The binder, a nanobody, covered a largely helical surface where nonpolar side chains lay beside charged ones. That surface belonged to the ATP-binding protein of a NitT/TauT family transport system from [Pseudomonas] boreopolis. All structures and outcomes here were computed, and none was tested in the laboratory.

Target sequence: MLQLLRLAELEGGDLRLTATGQRFVEAGTDARKHLLSQQLATYVPLAAHIRRVLDDRASHQAPLSRFSDELEDHMSEDNAAQTLRAVISWARYGEYFAYDEQAGLLTLDNPT

Starting nanobody: QVQLVESGGGSVQAGGSLRLSCAASGSISYIHLLGWYRQAPGKQRELVAAIISRRYINYADFVKGRFTISRDNAKNTVYLQMNSLKPEDTAVYYCKAMVAKSGGYIYFSEYWGQGTQVTVSS

A model of the two together, with the target as the first chain:
């Protein structure tokens, strides 16, 4: 995860923070969330795809199945679920998008 | 395979302007990220500006309105207009693309241009 978000990289077999990773560690809560959402948008294309679909809908909402069905064209059902669970977890922290578990809906509070 | 060819670098005086171009060619399906990074000597490569997910533009904080990224969709070319250049903008500027491998949104390949030198004299 840290390498995927370009917050860390391997150097001679050791994990080291990038400049962005150092800013993330040193930031206050709001700045950390903002930085994470920027890194998700830039380096996690699935997260950016979900965000774009939500932004483009009048309701700014979509069912989780909209994306799990799409992923299952390329991977197993179990891998799709695991992948979406991971991306949703980071998107919630970064406030990049939200997930209402009771309704099964991905949502936006901050559409663009 | 995707090739990225940069141009437009050079030397200018502080306060001057340069326009960088990057032409993408090859087998291009879906481009998630197309944009510019830079690297000064002794520093890590850093984002300058990118067009993301065909819709969003991300500028680094240090840009502060001085640079503008744009795209010519017909030519698969991205431009960086750099105005009000400062000596601290001196770096090698690299074009970067993240391009889909299999048509999904999971697997992407990263491609870099050769780099173009920008030098800003005081």
């Amino acid at each position: 995860m840290l390498q995927l978000l370009r917050l860390a990289e391997l150097e001679g077999g050791d994990l080291r923070l990038t400049a962005t990773g150092q800013r993330f560690v040193e930031a206050g809560t709001d700045a950390r969330k903002h930085l994470l959402s920027q890194q998700l948008a830039t380096y996690v294309p699935l997260a950016a795809h979900i965000r774009r679909v939500l932004d483009d809908r009048a309701s700014h909402q979509a069912p989780l199945s909209r994306f799990s069905d799409e992923l299952e064209d390329h991977m197993s059902e179990d891998n799709a679920a695991q992948t979406l669970r991971a991306v949703i977890s980071w998107a919630r922290y970064g406030e990049y998008f939200a997930y209402d578990e009771q309704a099964g809906l991905l949502t936006l509070d901050n559409p663009t | 395979q995707v090739q990225l060819v940069e141009s437009g670098g050079g030397s200018v005086q502080a306060g001057g302007s340069l326009r960088l171009s990057c032409a993408a060619s090859g087998s291009i399906s879906y481009i998630h990220l197309l944009g510019w990074y830079r690297q000064a000597p002794g520093k890590q490569r850093e984002l300058v500006a990118a067009i993301i997910s065909r819709r969003y533009i991300n500028y680094a904080d240090f840009v502060k309105g001085r640079f503008t990224i744009s795209r010519d969709n017909a030519k698969n070319t991205v431009y960086l207009q750099m105005n009000s250049l400062k000596p601290e903008d001196t770096a090698v500027y690299y074009c970067k693309a993240m391009v889909a491998k299999s048509g999904g949104y999971i697997y992407f390949s990263e491609y870099w241009g050769q780099g173009t030198q920008v030098t800003v004299s005081s």

Numbering is sequential along each chain, not by an antibody scheme. Mutated residues are always the binder's, and the partners they touch are the target's. Initially, the binder's CDR1 loop lay against target Ala41, Thr42 and Pro45, CDR2 met Arg52, Asp55 and Asp56, and CDR3 reached Pro45, Leu46 and Arg6. Each trial was compared with the current lead, the best design up to then.

Trial 1, Y30M+F108L, changed Tyr30 in CDR1, which grazed Arg52, and Phe108 in CDR3, which rested on Pro45. The pair was predicted to boost binding and became the current lead. Met30 had no lasting contact, but Leu108 reached both Tyr43 and Pro45, perhaps fitting better than a rigid ring. Elsewhere, binder Tyr105 gained a hydrogen bond to Glu70, while three others were lost.

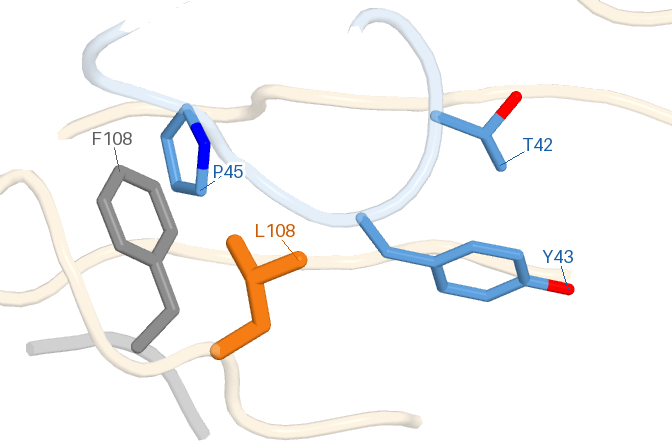
F108L beside target Thr42, Tyr43 and Pro45, with the old side chain gray, the new one orange and the target's residues blue. In every panel, a dashed line is a polar contact in that particular model; a bond that most other predictions lack is treated as absent in the text.

Trial 2, G103D+L108Q, altered CDR3 at Gly103, which brushed His74, and Leu108, which lay on Tyr43 and Pro45. It was predicted to diminish binding sharply. Asp103 still only brushed His74, and Gln108 lost Tyr43. A polar amide may suit this nonpolar spot poorly.

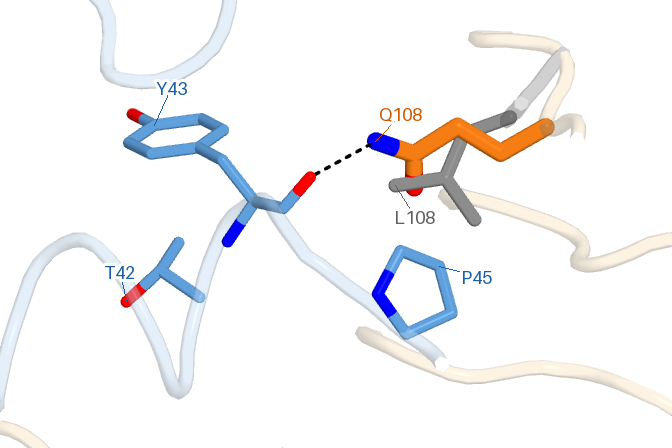
L108Q with target Thr42, Tyr43 and Pro45.

Trial 3, G103D+Y105F, paired the same glycine substitution with one at Tyr105. This CDR3 tyrosine contacted Pro45, Leu46, His49 and Glu70, and hydrogen-bonded to Glu70 and, through its backbone, to Leu46. The result was predicted to be strongly deleterious, with no reliable pose. Losing the hydroxyl or glycine's backbone freedom could be responsible.

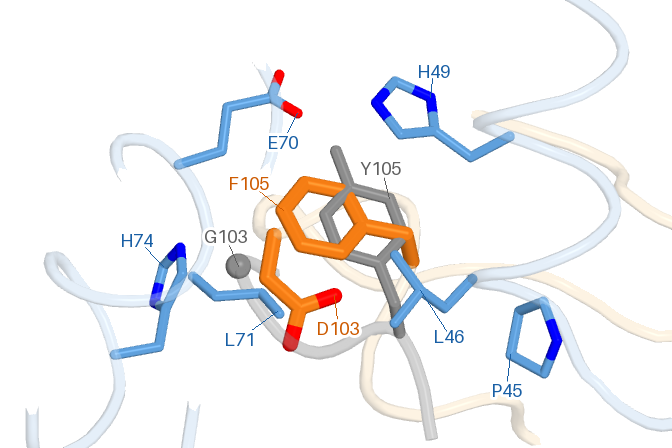
Y105F+G103D among target Pro45, Leu46, Glu70 and His74.

In trial 4, Y56R+M98K+Y105R replaced Tyr105 along with Tyr56 in CDR2, which lay on Arg52 and hydrogen-bonded to Asp55, and Met98 in CDR3, which touched Tyr43. These were predicted to destabilize the complex greatly, and its arrangement became uncertain. Three new positive charges were probably poor substitutes for uncharged packing groups.

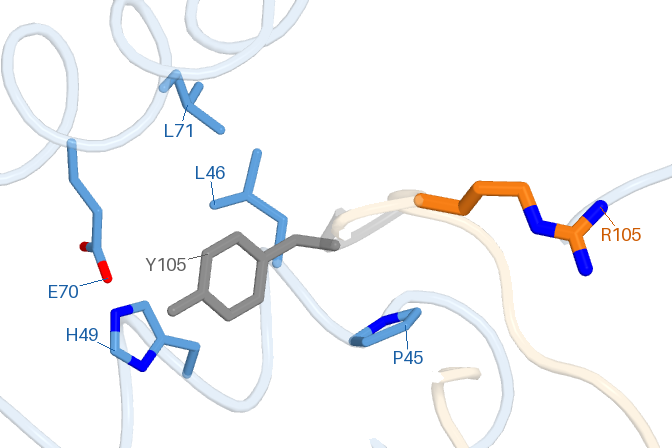
Y105R overlaid on the lead's pose, near target Leu46, His49 and Glu70.

Trial 5, R55S+Y56E+I106A, changed Tyr56, its neighbor Arg55, and Ile106, a CDR3 contact for Leu46. Arg55 formed salt bridges with Asp55 and Asp56 and a hydrogen bond to the Thr112 backbone. The set was predicted to diminish binding severely. In a different pose, Ser55 had no stable partner, Glu56 grazed Gln38, and the Ala106 backbone bonded to His49. Lost charge pairing plausibly contributed.

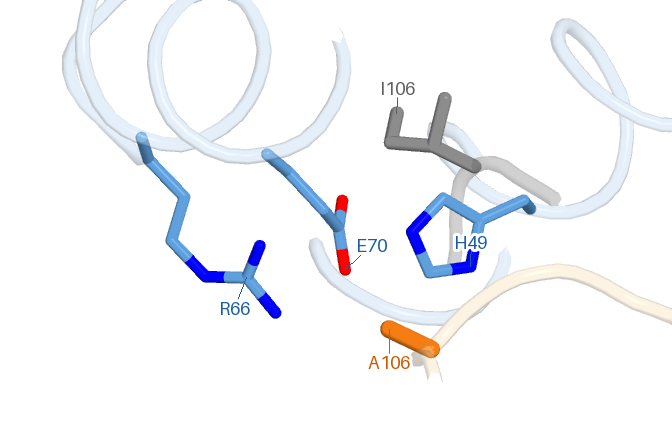
I106A near target His49, Arg66 and Glu70, with the earlier binder overlaid on the variant's pose.

Trial 6, R55I+G103Y+Y105F, replaced the salt-bridging arginine, the glycine by His74 and the tyrosine on Leu46. Together they were predicted to be highly deleterious, and the binder could not be placed reliably. Isoleucine cannot pair with aspartates, nor can phenylalanine hydrogen-bond to Glu70 through its ring.

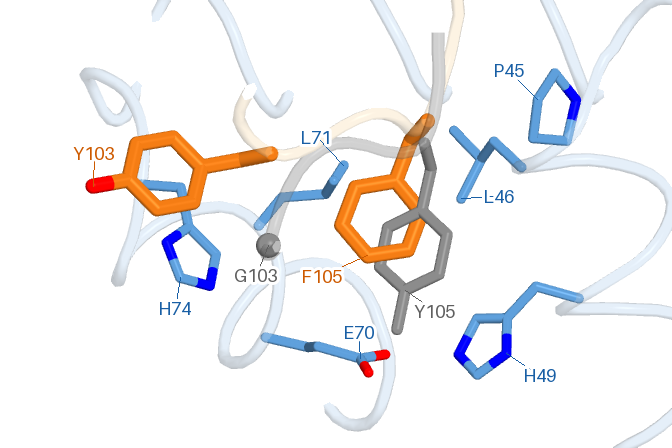
Y105F+G103Y near target Leu46, Glu70 and His74.

Trial 7, H32N+R55Y+Y105P, involved Arg55, Tyr105 and CDR1's His32, which touched Pro45 and hydrogen-bonded to the backbone of Ala41 and Thr42. It was predicted to destabilize the complex badly, leaving no credible pose. Contacts in all three loops were at stake, and proline lacks the backbone NH that may have served the bond to Leu46.

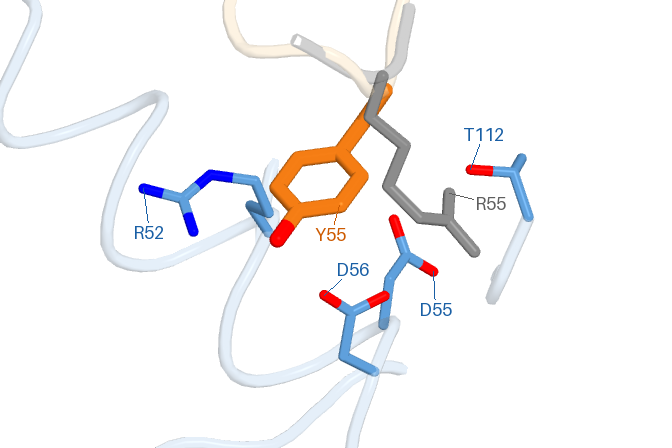
R55Y overlaid on the lead's pose, beside target Arg52, Asp55, Asp56 and Thr112.

In trial 8, I106S+L108N+E110D changed the CDR3 residues on Leu46 and on Tyr43 and Pro45, plus Glu110, which formed a salt bridge with Arg6. Binding was predicted to diminish greatly. The binder shifted, with Ser106 grazing Glu95, Asn108 unengaged and Asp110 pairing with Arg92. Removing two hydrophobic side chains may have freed the loop from its patch.

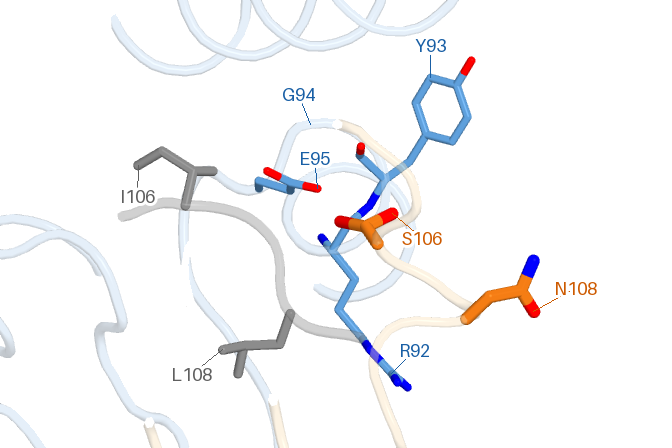
I106S+L108N near target Arg92, Tyr93 and Glu95, with the earlier binder overlaid on the variant's pose.

Trial 9, G103R+I106L+L108Y, altered the positions facing His74, Leu46 and the Tyr43–Pro45 patch. It was predicted to be deleterious. Arg103 hardly touched His74, Leu106 met Thr83, and Tyr108 kept both partners while adding a hydrogen bond to Arg6. These contacts did not explain the decline.

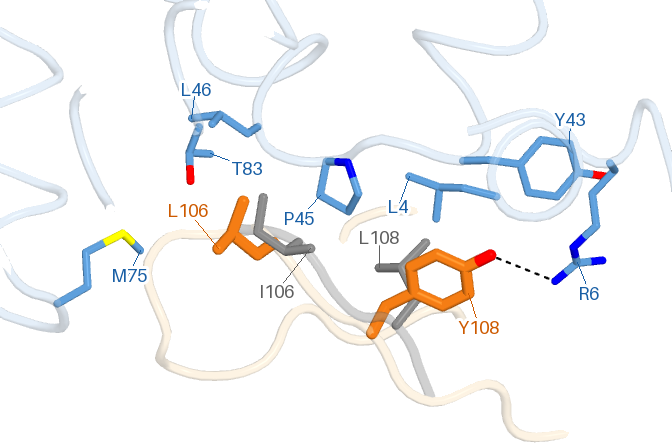
I106L+L108Y among target Arg6, Tyr43, Pro45, Leu46 and Thr83.

Trial 10, L33I+G103L+L108G, changed Leu33 in CDR1, which skimmed Thr42, together with Gly103 by His74 and Leu108 on Pro45. The combination was predicted to destabilize the complex severely, and no dependable pose emerged. Glycine at 108 presumably left the nonpolar patch uncovered.

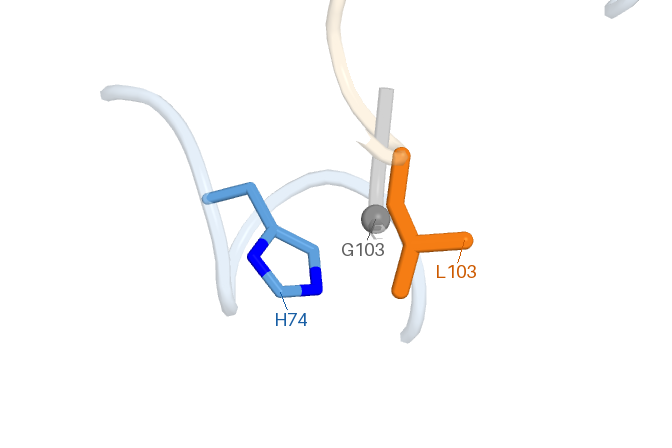
G103L overlaid on the lead's pose, next to target His74.

Trial 11, Y56N+G103Q+Y105F, replaced Gly103 and the tyrosines bonded to Asp55 and Glu70. It was predicted to be very deleterious, with the pose unresolved. Because Y105F always came with a Gly103 mutation, the worth of its hydroxyl remained unknown.

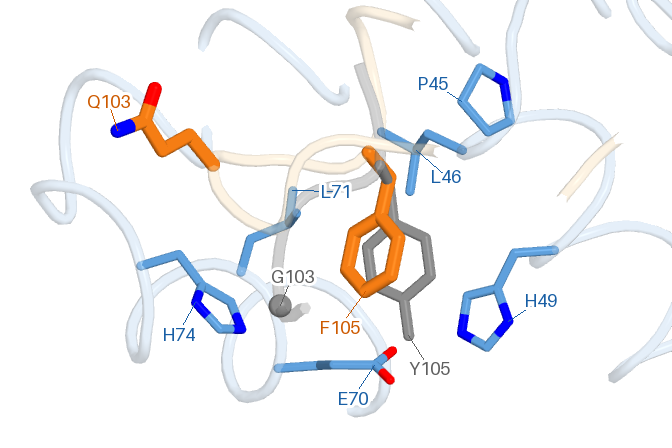
Y105F+G103Q near target Leu46, His49, Glu70 and His74.

In trial 12, G103N+E110I changed the glycine near His74 and the glutamate paired with Arg6. This was predicted to diminish binding. Asn103 and Ile110 only skirted those partners, and binder Ile106 lost Leu46. The missing salt bridge was a likely cost.

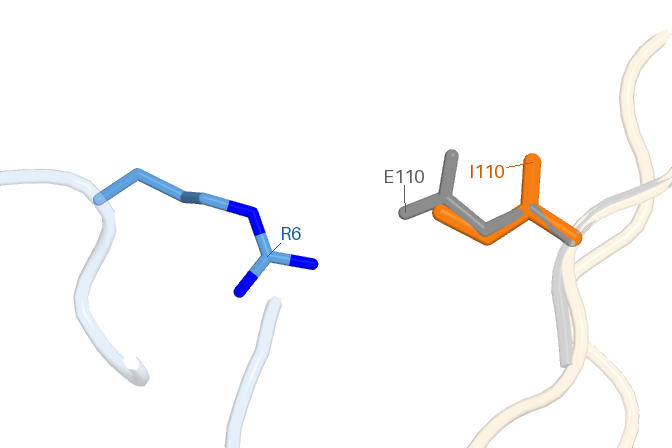
E110I beside target Arg6.

Trial 13, R55D+Y105Q+E110D, altered both salt-bridging residues and the tyrosine on Leu46. The complex was predicted to be greatly destabilized, with no trustworthy placement. An aspartate at binder position 55 would probably repel target Asp55 and Asp56.

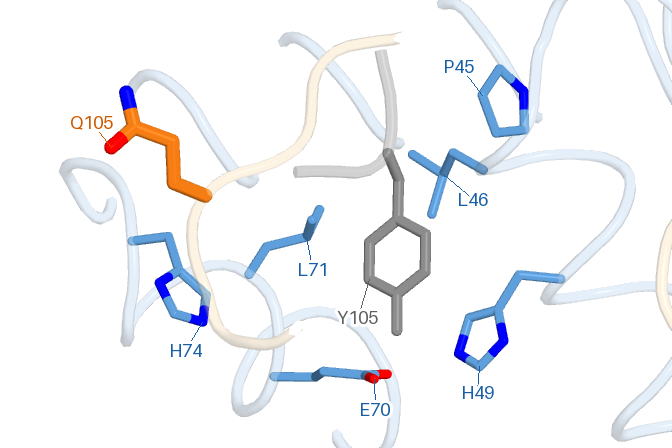
Y105Q overlaid on the lead's pose, near target Pro45, Leu46 and Glu70.

Trial 14, I52Q+R55D+Y105I, combined changes at Arg55 and Tyr105 with one at CDR2's Ile52, which lightly touched Ala41 and Thr42. It was predicted to diminish binding drastically, again without a reliable pose. The charge reversal and the lost ring were both plausible causes.

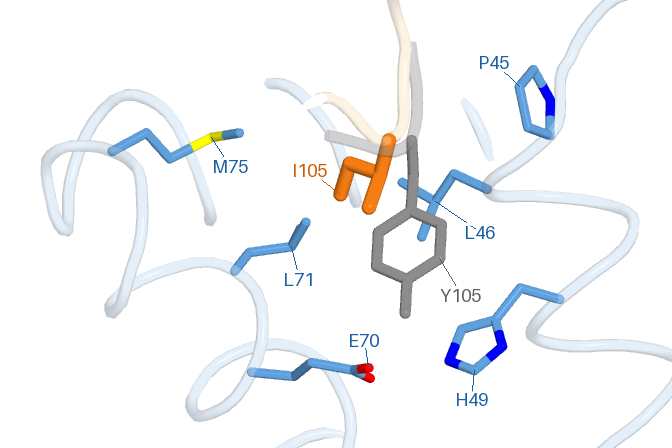
Y105I overlaid on the lead's pose, near target Leu46, Glu70 and Leu71.

Trial 15, S53D+Y56R+G103R, changed CDR2's Ser53, which hydrogen-bonded to Arg52, along with Tyr56 and Gly103. The trio was predicted to be strongly deleterious. Asp53 gained a salt bridge with Arg52, but Arg56 left Asp55 for Ala41, and Arg103 lay on His49, close to Arg52's like charge. Binder Arg55 and Tyr105 also lost hydrogen bonds. One new ion pair apparently could not repay these costs.

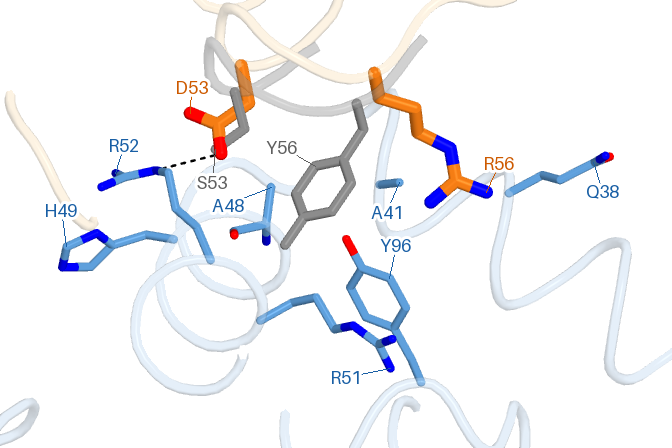
Y56R+S53D among target Ala41, Ala48, His49 and Arg52.

In trial 16, I52T+Y105S+L108W replaced the residues by Thr42, Leu46 and Tyr43, respectively. They were predicted to destabilize the complex markedly, and the pose was indeterminate. Serine may have been too small to cover Leu46, or tryptophan too bulky for its site.

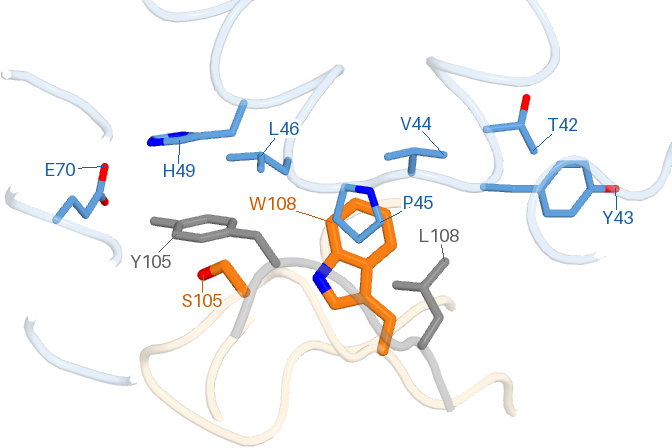
Y105S+L108W overlaid on the lead's pose, near target Tyr43, Pro45 and Leu46.

Trial 17, R55Q+M98L, changed the arginine bridging Asp55 and Asp56 and the methionine against Tyr43. It was predicted to diminish binding steeply, with no convincing pose. Glutamine can hydrogen-bond but lacks charge, a likely handicap here, although branching at 98 could also have mattered.

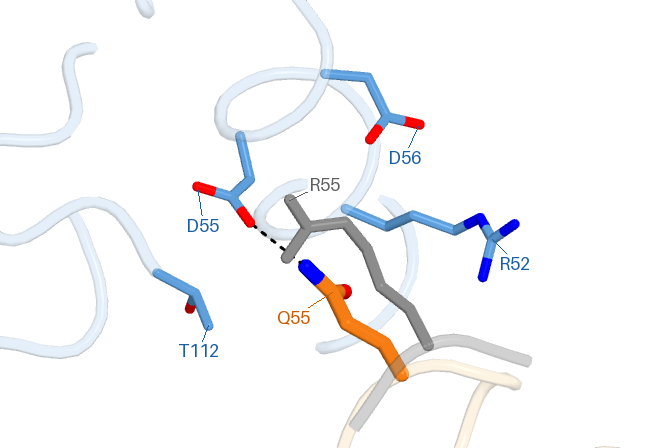
R55Q with target Arg52, Asp55, Asp56 and Thr112.

Trial 18, L33Y+I106L+L108I, changed the leucine skimming Thr42, the isoleucine on Leu46 and the leucine on Tyr43 and Pro45. It was predicted to be beneficial and became the current lead. Tyr33 settled against Thr42, Leu106 against Thr83 and Ile108 against Pro45. Binder Met98 gained Thr42, Ala100 gained Pro45, and Tyr105 traded Pro45 for Leu71. Fuller packing around Thr42 may have helped, though no mutation was tested alone.

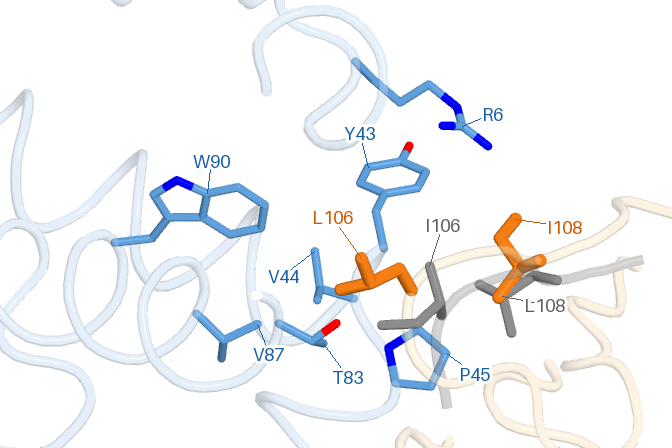
I106L+L108I among target Tyr43, Pro45, Thr83 and Val87.

Trial 19, Y33H+S53K+L106S, altered the residues engaging Thr42, Arg52 and Thr83. It was predicted to be severely deleterious, and the binder found no reliable position. Lysine would put a positive charge beside Arg52, while the other mutations probably thinned the packing.

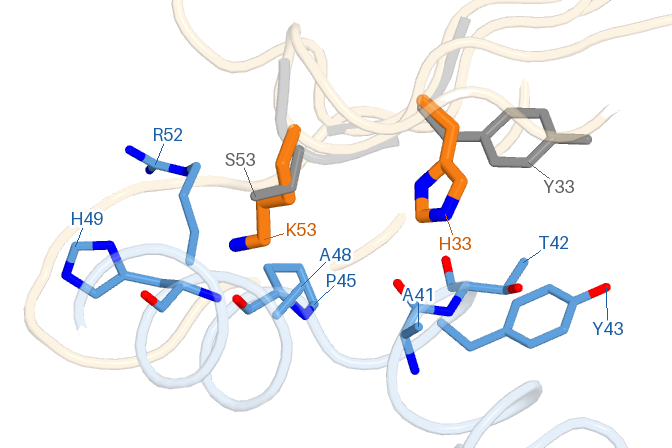
S53K+Y33H overlaid on the lead's pose, near target Thr42, Pro45 and Arg52.

The best design came from trial 18 and carried Y30M+L33Y+I106L+F108I relative to the start. It was predicted to bind better than the original, with moderate confidence in the modelled interface.

Final nanobody: QVQLVESGGGSVQAGGSLRLSCAASGSISMIHYLGWYRQAPGKQRELVAAIISRRYINYADFVKGRFTISRDNAKNTVYLQMNSLKPEDTAVYYCKAMVAKSGGYLYISEYWGQGTQVTVSS

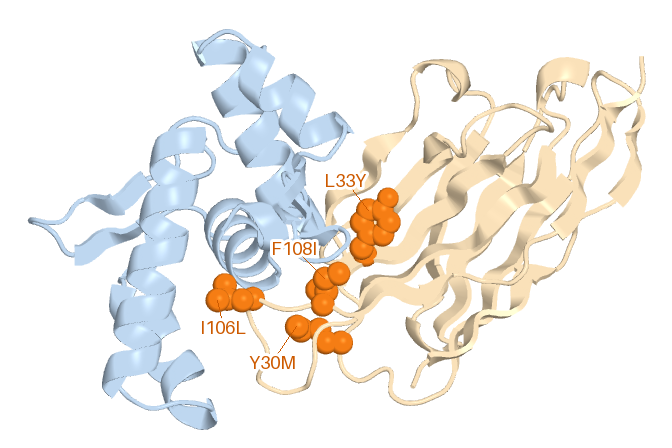
The final complex, with the target pale blue, the binder pale orange and the side chains that differ from the start as orange spheres.

Because mutations always came in groups, the preferences at single positions are inferences. The predictions favored close, uncharged packing over target Thr42, Tyr43 and Pro45, supplied by binder His32, Tyr33, Met98, Ala100 and a leucine or isoleucine at 108. They also favored leucine or isoleucine at 106, and Tyr105 lying on Leu46 with a backbone hydrogen bond. On the charged side, they favored Arg55 against target Asp55 and Asp56, Ser53 and Tyr56 around Arg52, and Glu110 opposite Arg6. They disfavored every combination that replaced Arg55, Tyr56, Tyr105 or even the barely engaged Gly103, as well as those that put small or polar side chains at 106 or 108, or added positive charge near target Arg52.